# Editing a minibinder against a bacteriophage protein from Neisseria shayeganii

The target is a bacteriophage protein from Neisseria shayeganii.

Target sequence: MNEQALFGSVEEALTFAFHYSAEQSPRTPMTALAQGGAIGSGKGLHGVDGAAQAAMILNKLDALPKEQRWALTVRFGDVERECPCCGHPAKSNEWKDAVDGLSWCVELEGIPKQMRHAMIAKVLCRQPHNFRADCERYGLVLRTLNRQKNSLKTRLNALERKGLDEMRDILFDLLPNAA

Starting minibinder sequence: MRLFSEEDFRRAAEALESQRNFDDDDRELAELFREAIEEGVYKDPEAQAAFFEKLDEEQGFLEDDFFRLIQQ

Backbone model:
Amino acid sequence: MNEQALFGSVEEALTFAFHYSAEQSPRTPMTALAQGGAIGSGKGLHGVDGAAQAAMILNKLDALPKEQRWALTVRFGDVERECPCCGHPAKSNEWKDAVDGLSWCVELEGIPKQMRHAMIAKVLCRQPHNFRADCERYGLVLRTLNRQKNSLKTRLNALERKGLDEMRDILFDLLPNAA
Amino acid sequence: MRLFSEEDFRRAAEALESQRNFDDDDRELAELFREAIEEGVYKDPEAQAAFFEKLDEEQGFLEDDFFRLIQQ
Repeated sequence: MNEQALFGSVEEALTFAFHYSAEQSPRTPMTALAQGGAIGSGKGLHGVDGAAQAAMILNKLDALPKEQRWALTVRFGDVERECPCCGHPAKSNEWKDAVDGLSWCVELEGIPKQMRHAMIAKVLCRQPHNFRADCERYGLVLRTLNRQKNSLKTRLNALERKGLDEMRDILFDLLPNAA
Repeated sequence: MRLFSEEDFRRAAEALESQRNFDDDDRELAELFREAIEEGVYKDPEAQAAFFEKLDEEQGFLEDDFFRLIQQ
């Protein structure tokens, strides 16, 4: 393993970048003290380099083909941001937009938008959802829906894999060299 | 008619468990594949055919999906 690698994997780098960005707070003295060594797997990322690394990773992600970017955003950007005024958790607009974008890229004709969004979240975020109840509500056949879910899973997993491979190459200097 | 071996069922379960987005549906499928091994489903062509028919009916998981898993 590269002793100078900041992250153990591209997945860790993406998780770090999305989670760091989601907090939005500059590290206050108390927050920085409490988070000493707690953020991601990146040793030595405290202080000066954390915000710059998160921004750099997210900027590189923006350069991917849109479907790959959307898949990674849904998979790794599944973080809730706490509203400072009311404290209610909410998904980011970026995450919601990525789910919507993916829902238009997949051939799920005859499936309501809310169900398509739930299927994407199920596949990429492992969010449970009661599709049997939806089939009953909308008059859909569960066997057919399950076949569509399995096909969608194959498609989304391929998009994620391609996006991760591209990001692994792009972030080479931050990752271990296994060769 | 394809006859999948004990090793094929094990490989399918392991392939699901190694996925980046391993979820509750995958866990259930992997459990079903391991139960099929324990029950000896792979030893009997009729038992194997019945297993895959039930898998499609309940999970929408086709024999072609299984074949795809074990070819990795």

All structures and binding outcomes here come from prediction, and none has been measured.

## D26E

With D26E, predicted binding is weakened relative to the starting design. Asp26, in helix 2 of the binder, forms a salt bridge with target Lys153. Glutamate keeps the charge but adds a methylene group, and the mutant cannot be placed reliably on the target. This suggests that the reach of the acid matters here. Asp26 stays.

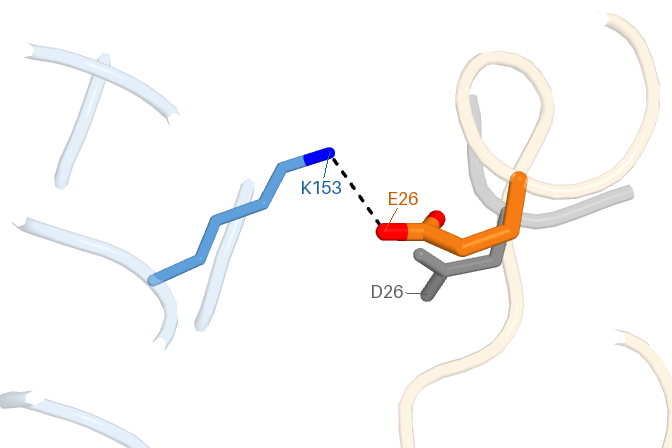
D26E beside target Lys153, with the old side chain in gray, the new one in orange and the target residue in blue. Dashes in these pictures mark polar contacts in a single prediction; a bond that most other predictions lack is treated as absent in the text.

## N21G

The binder receives N21G, and the predicted outcome is a decline in binding. Asn21, in the loop before helix 2, hydrogen bonds to target Arg75, Asn157 and Glu160. Glycine removes the amide and makes the backbone more flexible, either of which could explain why the mutant has no convincing bound arrangement. The edit is dropped.

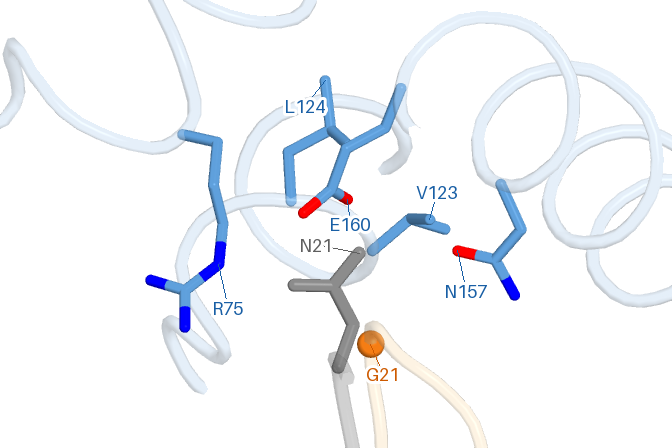
N21G laid onto the earlier design's pose, with target Arg75, Val123, Leu124, Asn157 and Glu160.

## D23S and D24Q

Together, D23S and D24Q sharply lower predicted affinity. Binder loop residue Asp23 forms salt bridges with target Lys122 and Lys153, and Asp24 in helix 2 also pairs with Lys122. With both acids neutralized, the binder's placement becomes uncertain. Lost charge attraction is a likely cause, though neither edit can be blamed alone. Both are discarded.

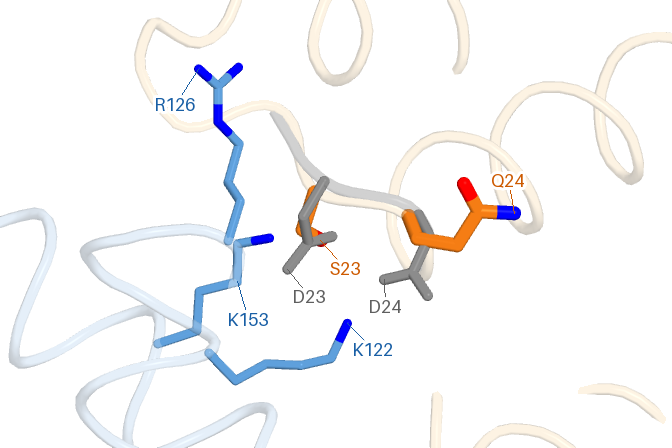
D23S and D24Q laid onto the earlier design's pose, with target Lys122, Arg126 and Lys153.

## F22Y

As for F22Y, the binder is predicted to bind far better. In the binder's loop, Phe22 makes a backbone hydrogen bond to target Arg126, whereas Tyr22, with its added hydroxyl, only grazes that residue.

Its neighbors shift as well. Binder Gln19 gains a hydrogen bond to target Asn157, while binder Asn21 loses one to target Glu160. Binder Arg20 leaves target Glu11 and Leu164 to rest against target Arg75, despite their like charges. The loop may be better seated overall, but these mixed changes do not clearly explain so large a gain. The mutant becomes the best design so far.

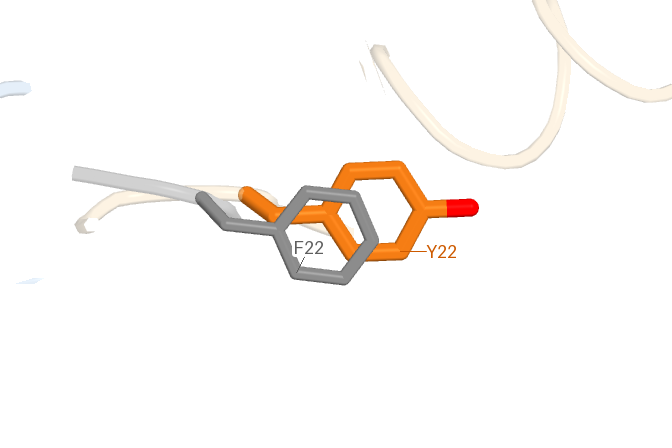
F22Y, with no target residue near enough to be drawn.

## R20K

The R20K mutant is expected to bind much less avidly than the best design so far. Besides lying against target Arg75, binder loop residue Arg20 hydrogen bonds to the backbone of target Leu124 and forms a salt bridge with target Glu160. Lys20 instead pairs with target Glu11 and makes a backbone hydrogen bond to target Arg126.

Binder Asn21 also changes partners, gaining hydrogen bonds to the target's Arg75 and Glu160 while losing contacts with its Val123, Arg126 and Lys153. Positive charge alone seems insufficient: arginine's broad guanidinium group may organize the loop in a way that lysine's amine cannot. Arg20 is kept.

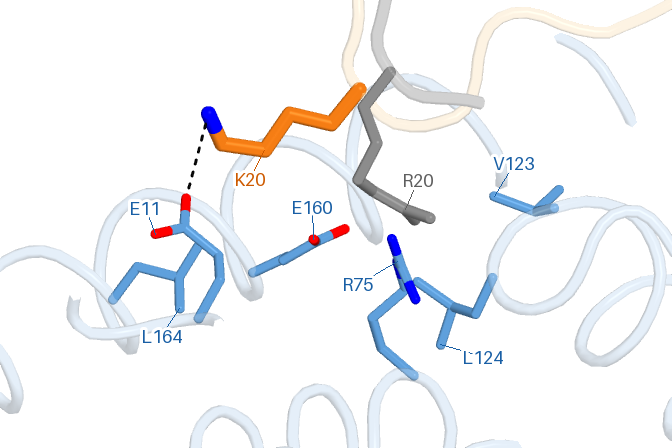
R20K with target Glu11, Arg75, Val123, Leu124, Glu160 and Leu164.

## D56L and E57K

With D56L and E57K, predicted binding is greatly weakened. In binder helix 3, Asp56 and Glu57 form salt bridges with target Arg147 and Arg143, respectively. Neither replacement keeps a stable contact. Binder Asn21 gains packing against target Lys153, but binder Asp24 and Asp25 lose their bridges to target Lys122, and binder Gly60 loses its hydrogen bond to target Asn150.

A hydrophobic residue and a positive one are probably poor partners for these arginines, although their separate effects are unknown. The acids stay.

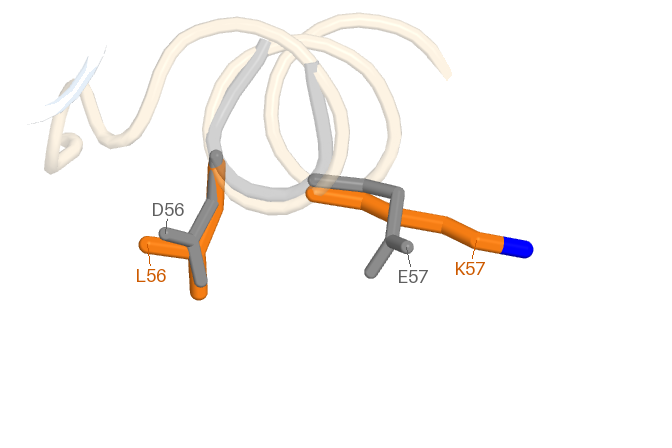
D56L and E57K, with the old binder laid onto the new pose and no target residue close enough to draw.

## D65S

The edit D65S is made, and the computed outcome is a decline in binding. Asp65, in binder helix 4, makes only glancing contact with target Asn150. Ser65 has no lasting contact, and the backbone hydrogen bond from binder Gln59 to Asn150 disappears too. Serine may be too small to support this part of the interface, and it is not retained.

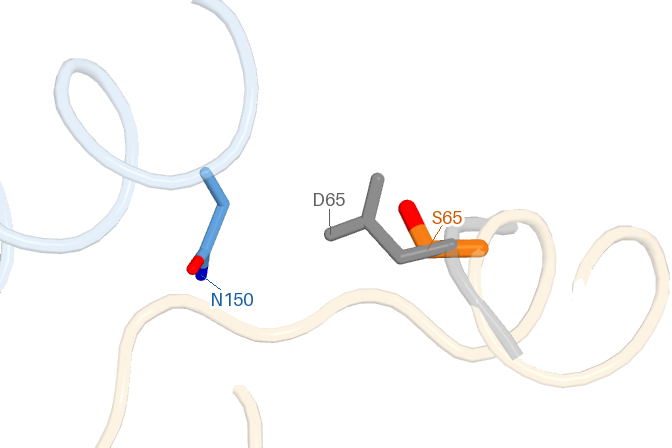
D65S beside target Asn150.

## D65T

D65T raises the binder's predicted affinity. Where Asp65 merely brushes target Asn150, Thr65 nestles against it. Binder Phe61 now also contacts Asn150, binder Gly60 gains a hydrogen bond between its backbone and that of target Arg147, and binder Asn21 settles against target Lys153. The gain comes even though binder Asp24 and Asp25 lose their salt bridges to target Lys122.

Serine and threonine both remove the charge and supply a hydroxyl, so their opposite outcomes point to threonine's extra methyl group and branched shape as the useful features. D65T joins F22Y in the best design so far.

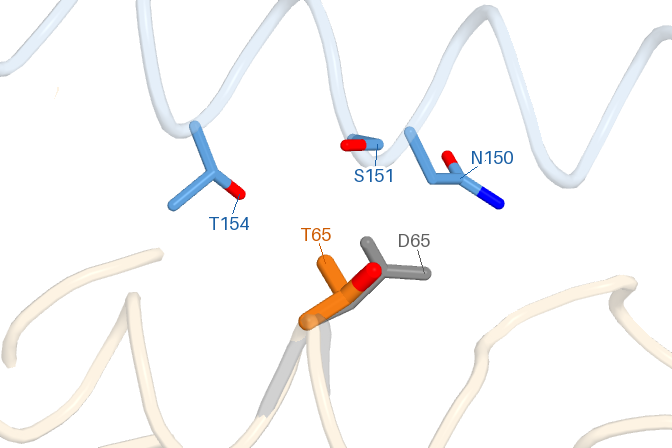
D65T, with the old binder laid onto the new pose, beside target Asn150, Ser151 and Thr154.

## Q59P and G60A

As for Q59P with G60A, the binder ends up with far worse predicted binding. Gln59 at the end of binder helix 3 and Gly60 in the following loop both make backbone hydrogen bonds to target Asn150, and Gly60 also bonds to the backbone of target Arg147. The mutant has no trustworthy docked position.

Proline lacks a backbone amide hydrogen, and alanine disfavors some conformations open to glycine, so either could distort this turn. Neither is carried forward.

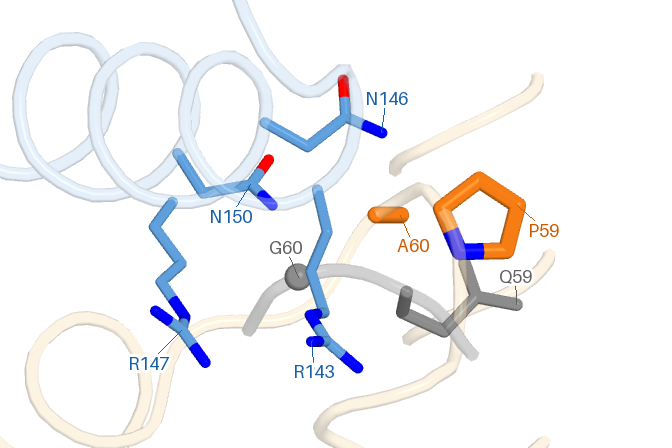
Q59P and G60A laid onto the earlier design's pose, with target Arg143, Asn146, Arg147 and Asn150.

## D8E

The D8E mutant is expected to bind about as well as the best design so far. Position 8 lies in binder helix 1, where neither acid contacts the target consistently. Packing between binder Arg68 and target Arg155 is lost, with little apparent cost. Asp8 remains.

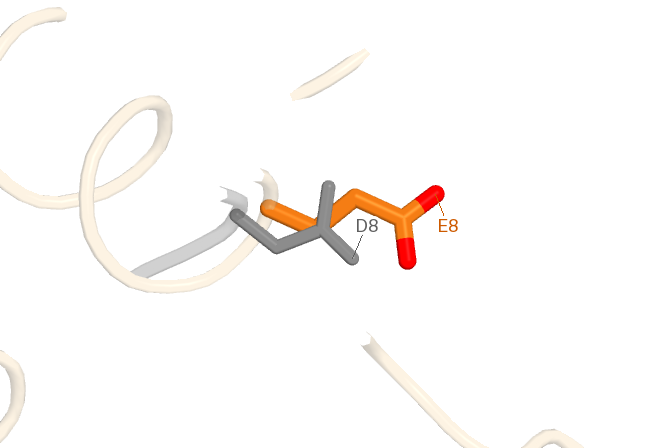
D8E, with no target residue near enough to appear.

## Q59S and R68N

With Q59S and R68N, modelled binding is weakened. Binder Ser59 preserves the backbone hydrogen bond that Gln59 makes to target Asn150. In binder helix 4, Arg68 lies against the like-charged target Arg155, while the shorter Asn68 only skims target Thr154.

Lost packing may outweigh any relief from repulsion, or serine may make helix 3 less stable. The paired edits cannot separate these possibilities, and both are dropped.

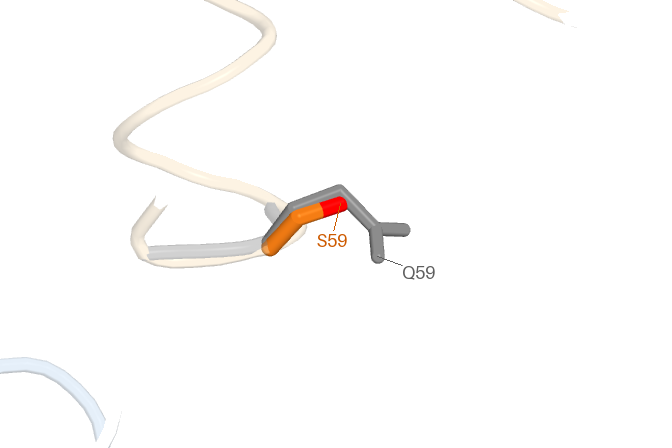
Q59S, with no target residue close enough to be shown.

## L29I and R68L

The binder receives L29I and R68L, and the predicted outcome is an improvement in binding. In binder helix 2, Leu29 has no regular target contact, while Ile29 just reaches target Asn150. Binder Leu68 keeps the packing against target Arg155 without bringing a positive charge next to it.

Arginine has a hydrocarbon stem that can suit a nonpolar neighbor, so leucine plausibly offers a fit that asparagine does not. Neither edit is tested alone, however, and the credit belongs to the pair. Both enter the best design so far.

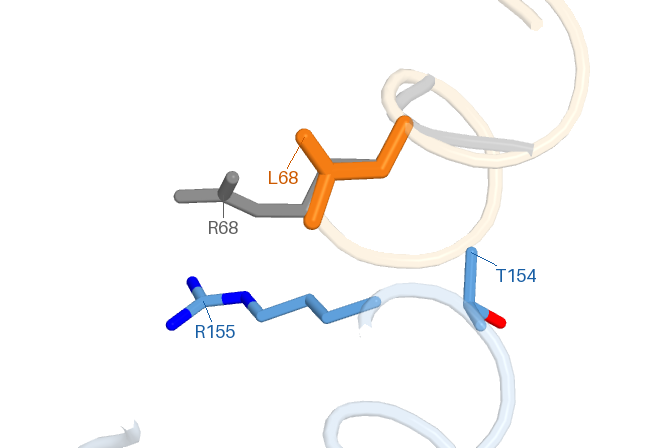
R68L beside target Thr154 and Arg155.

## G60M

G60M greatly lowers predicted affinity. In the binder's loop, Met60 retains the backbone hydrogen bond to target Asn150 but loses glycine's bond to the backbone of target Arg147. Binder Gln59 gives up its hydrogen bond to Asn150 and leans on target Arg143, and binder Thr65 loses its packing against Asn150.

A bulky side chain probably keeps this turn from seating closely, a reading also consistent with the mutant containing G60A. Gly60 stays.

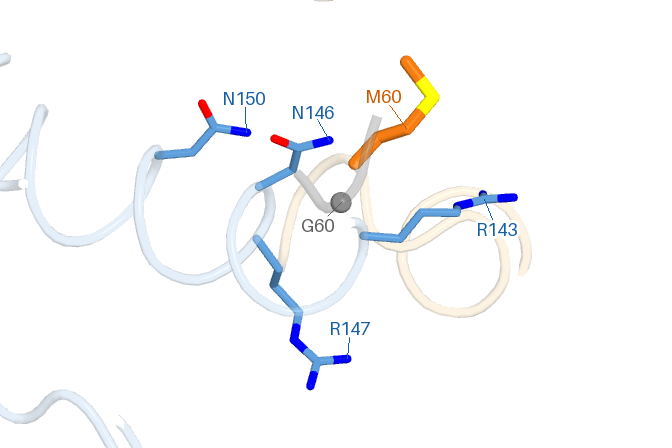
G60M with target Arg143, Asn146, Arg147 and Asn150.

## Q48N

As for Q48N, the binder is predicted to bind about as well as before. Neither Gln48 nor Asn48, in binder helix 3, has a persistent target contact, so shortening the amide side chain probably matters little to the interface. Gln48 is kept.

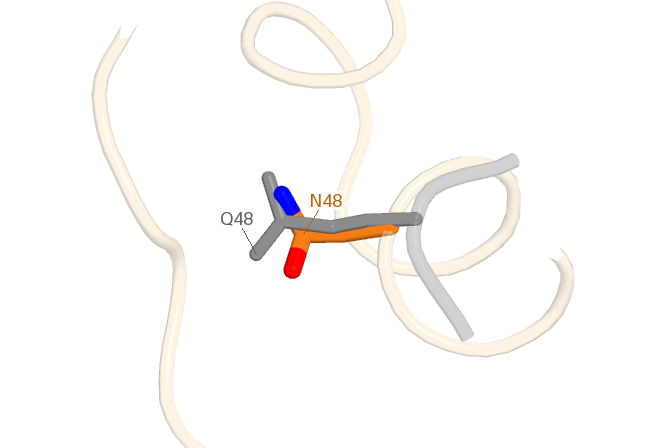
Q48N, with no target residue close enough to be included.

## L62T

The L62T mutant is expected to bind much as the best design so far does. Leu62, in the binder loop between helices 3 and 4, rests against target Arg147, and Thr62 does the same. This contact appears to tolerate a smaller, more polar side chain. With no clear gain, Leu62 remains.

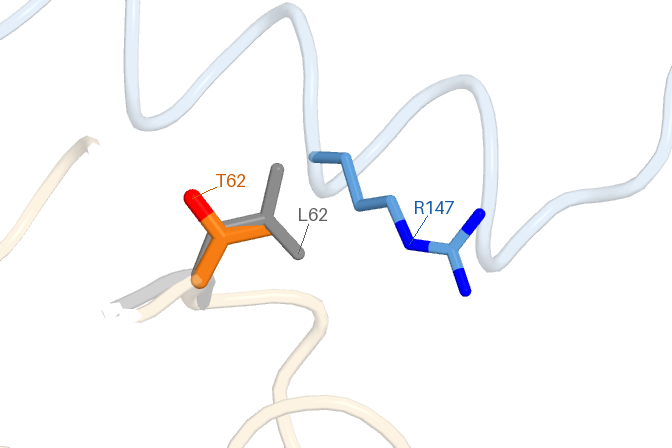
L62T beside target Arg147.

## Q19F

With Q19F, predicted binding is essentially unchanged. Binder loop residue Gln19 hydrogen bonds to target Asn157, whereas Phe19 lies against both Asn157 and target Lys153. The new packing may roughly compensate for the lost hydrogen bond. The edit is not adopted.

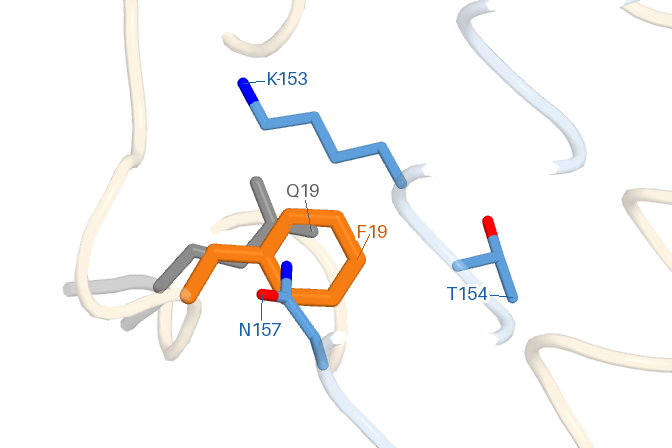
Q19F with target Lys153, Thr154 and Asn157.

## The design with F22Y, L29I, D65T and R68L

The best design overall carries F22Y, L29I, D65T and R68L. It is predicted to bind far better than the starting design, and its interface is modelled with confidence.

Final sequence: MRLFSEEDFRRAAEALESQRNYDDDDREIAELFREAIEEGVYKDPEAQAAFFEKLDEEQGFLEDTFFLLIQQ

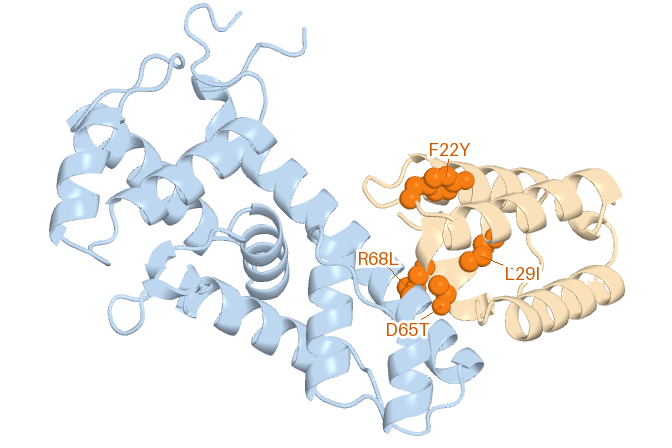
The whole final complex, with the target in pale blue, the binder in pale orange and the side chains that differ from the start as orange spheres.

## What this target wants from a binder

The predictions favor acids facing the target's basic, largely helical surface. Binder Asp23 and Asp26 pair with target Lys153, binder Asp25 with target Lys149, and binder Asp56 with target Arg147. Bridges to target Lys122 appear dispensable.

In the binder loop before helix 2, they favor Arg20 reaching target Leu124 and Glu160, and Asn21 bonding to target Val123, Lys153 and Asn157. Tyrosine is strongly preferred to phenylalanine at position 22, possibly through an indirect effect.

Farther along the binder, they favor glycine at 60 for backbone bonds to target Arg147 and Asn150, and threonine at 65 for packing against Asn150. Leucine at 68, against target Arg155, is favored in combination with binder Ile29. Binder position 19 accepts glutamine or phenylalanine, and position 62 accepts leucine or threonine.

The predictions argue against glutamate at binder position 26, lysine at 20, glycine at 21, serine at 65 and bulk at 60. As paired edits, they also disfavor removing the acids at 23 and 24 or at 56 and 57, stiffening the turn at 59 and 60, and shortening the side chains at 59 and 68 to serine and asparagine. Complementary charge is favored on this surface, provided the side chain also has a suitable length and shape.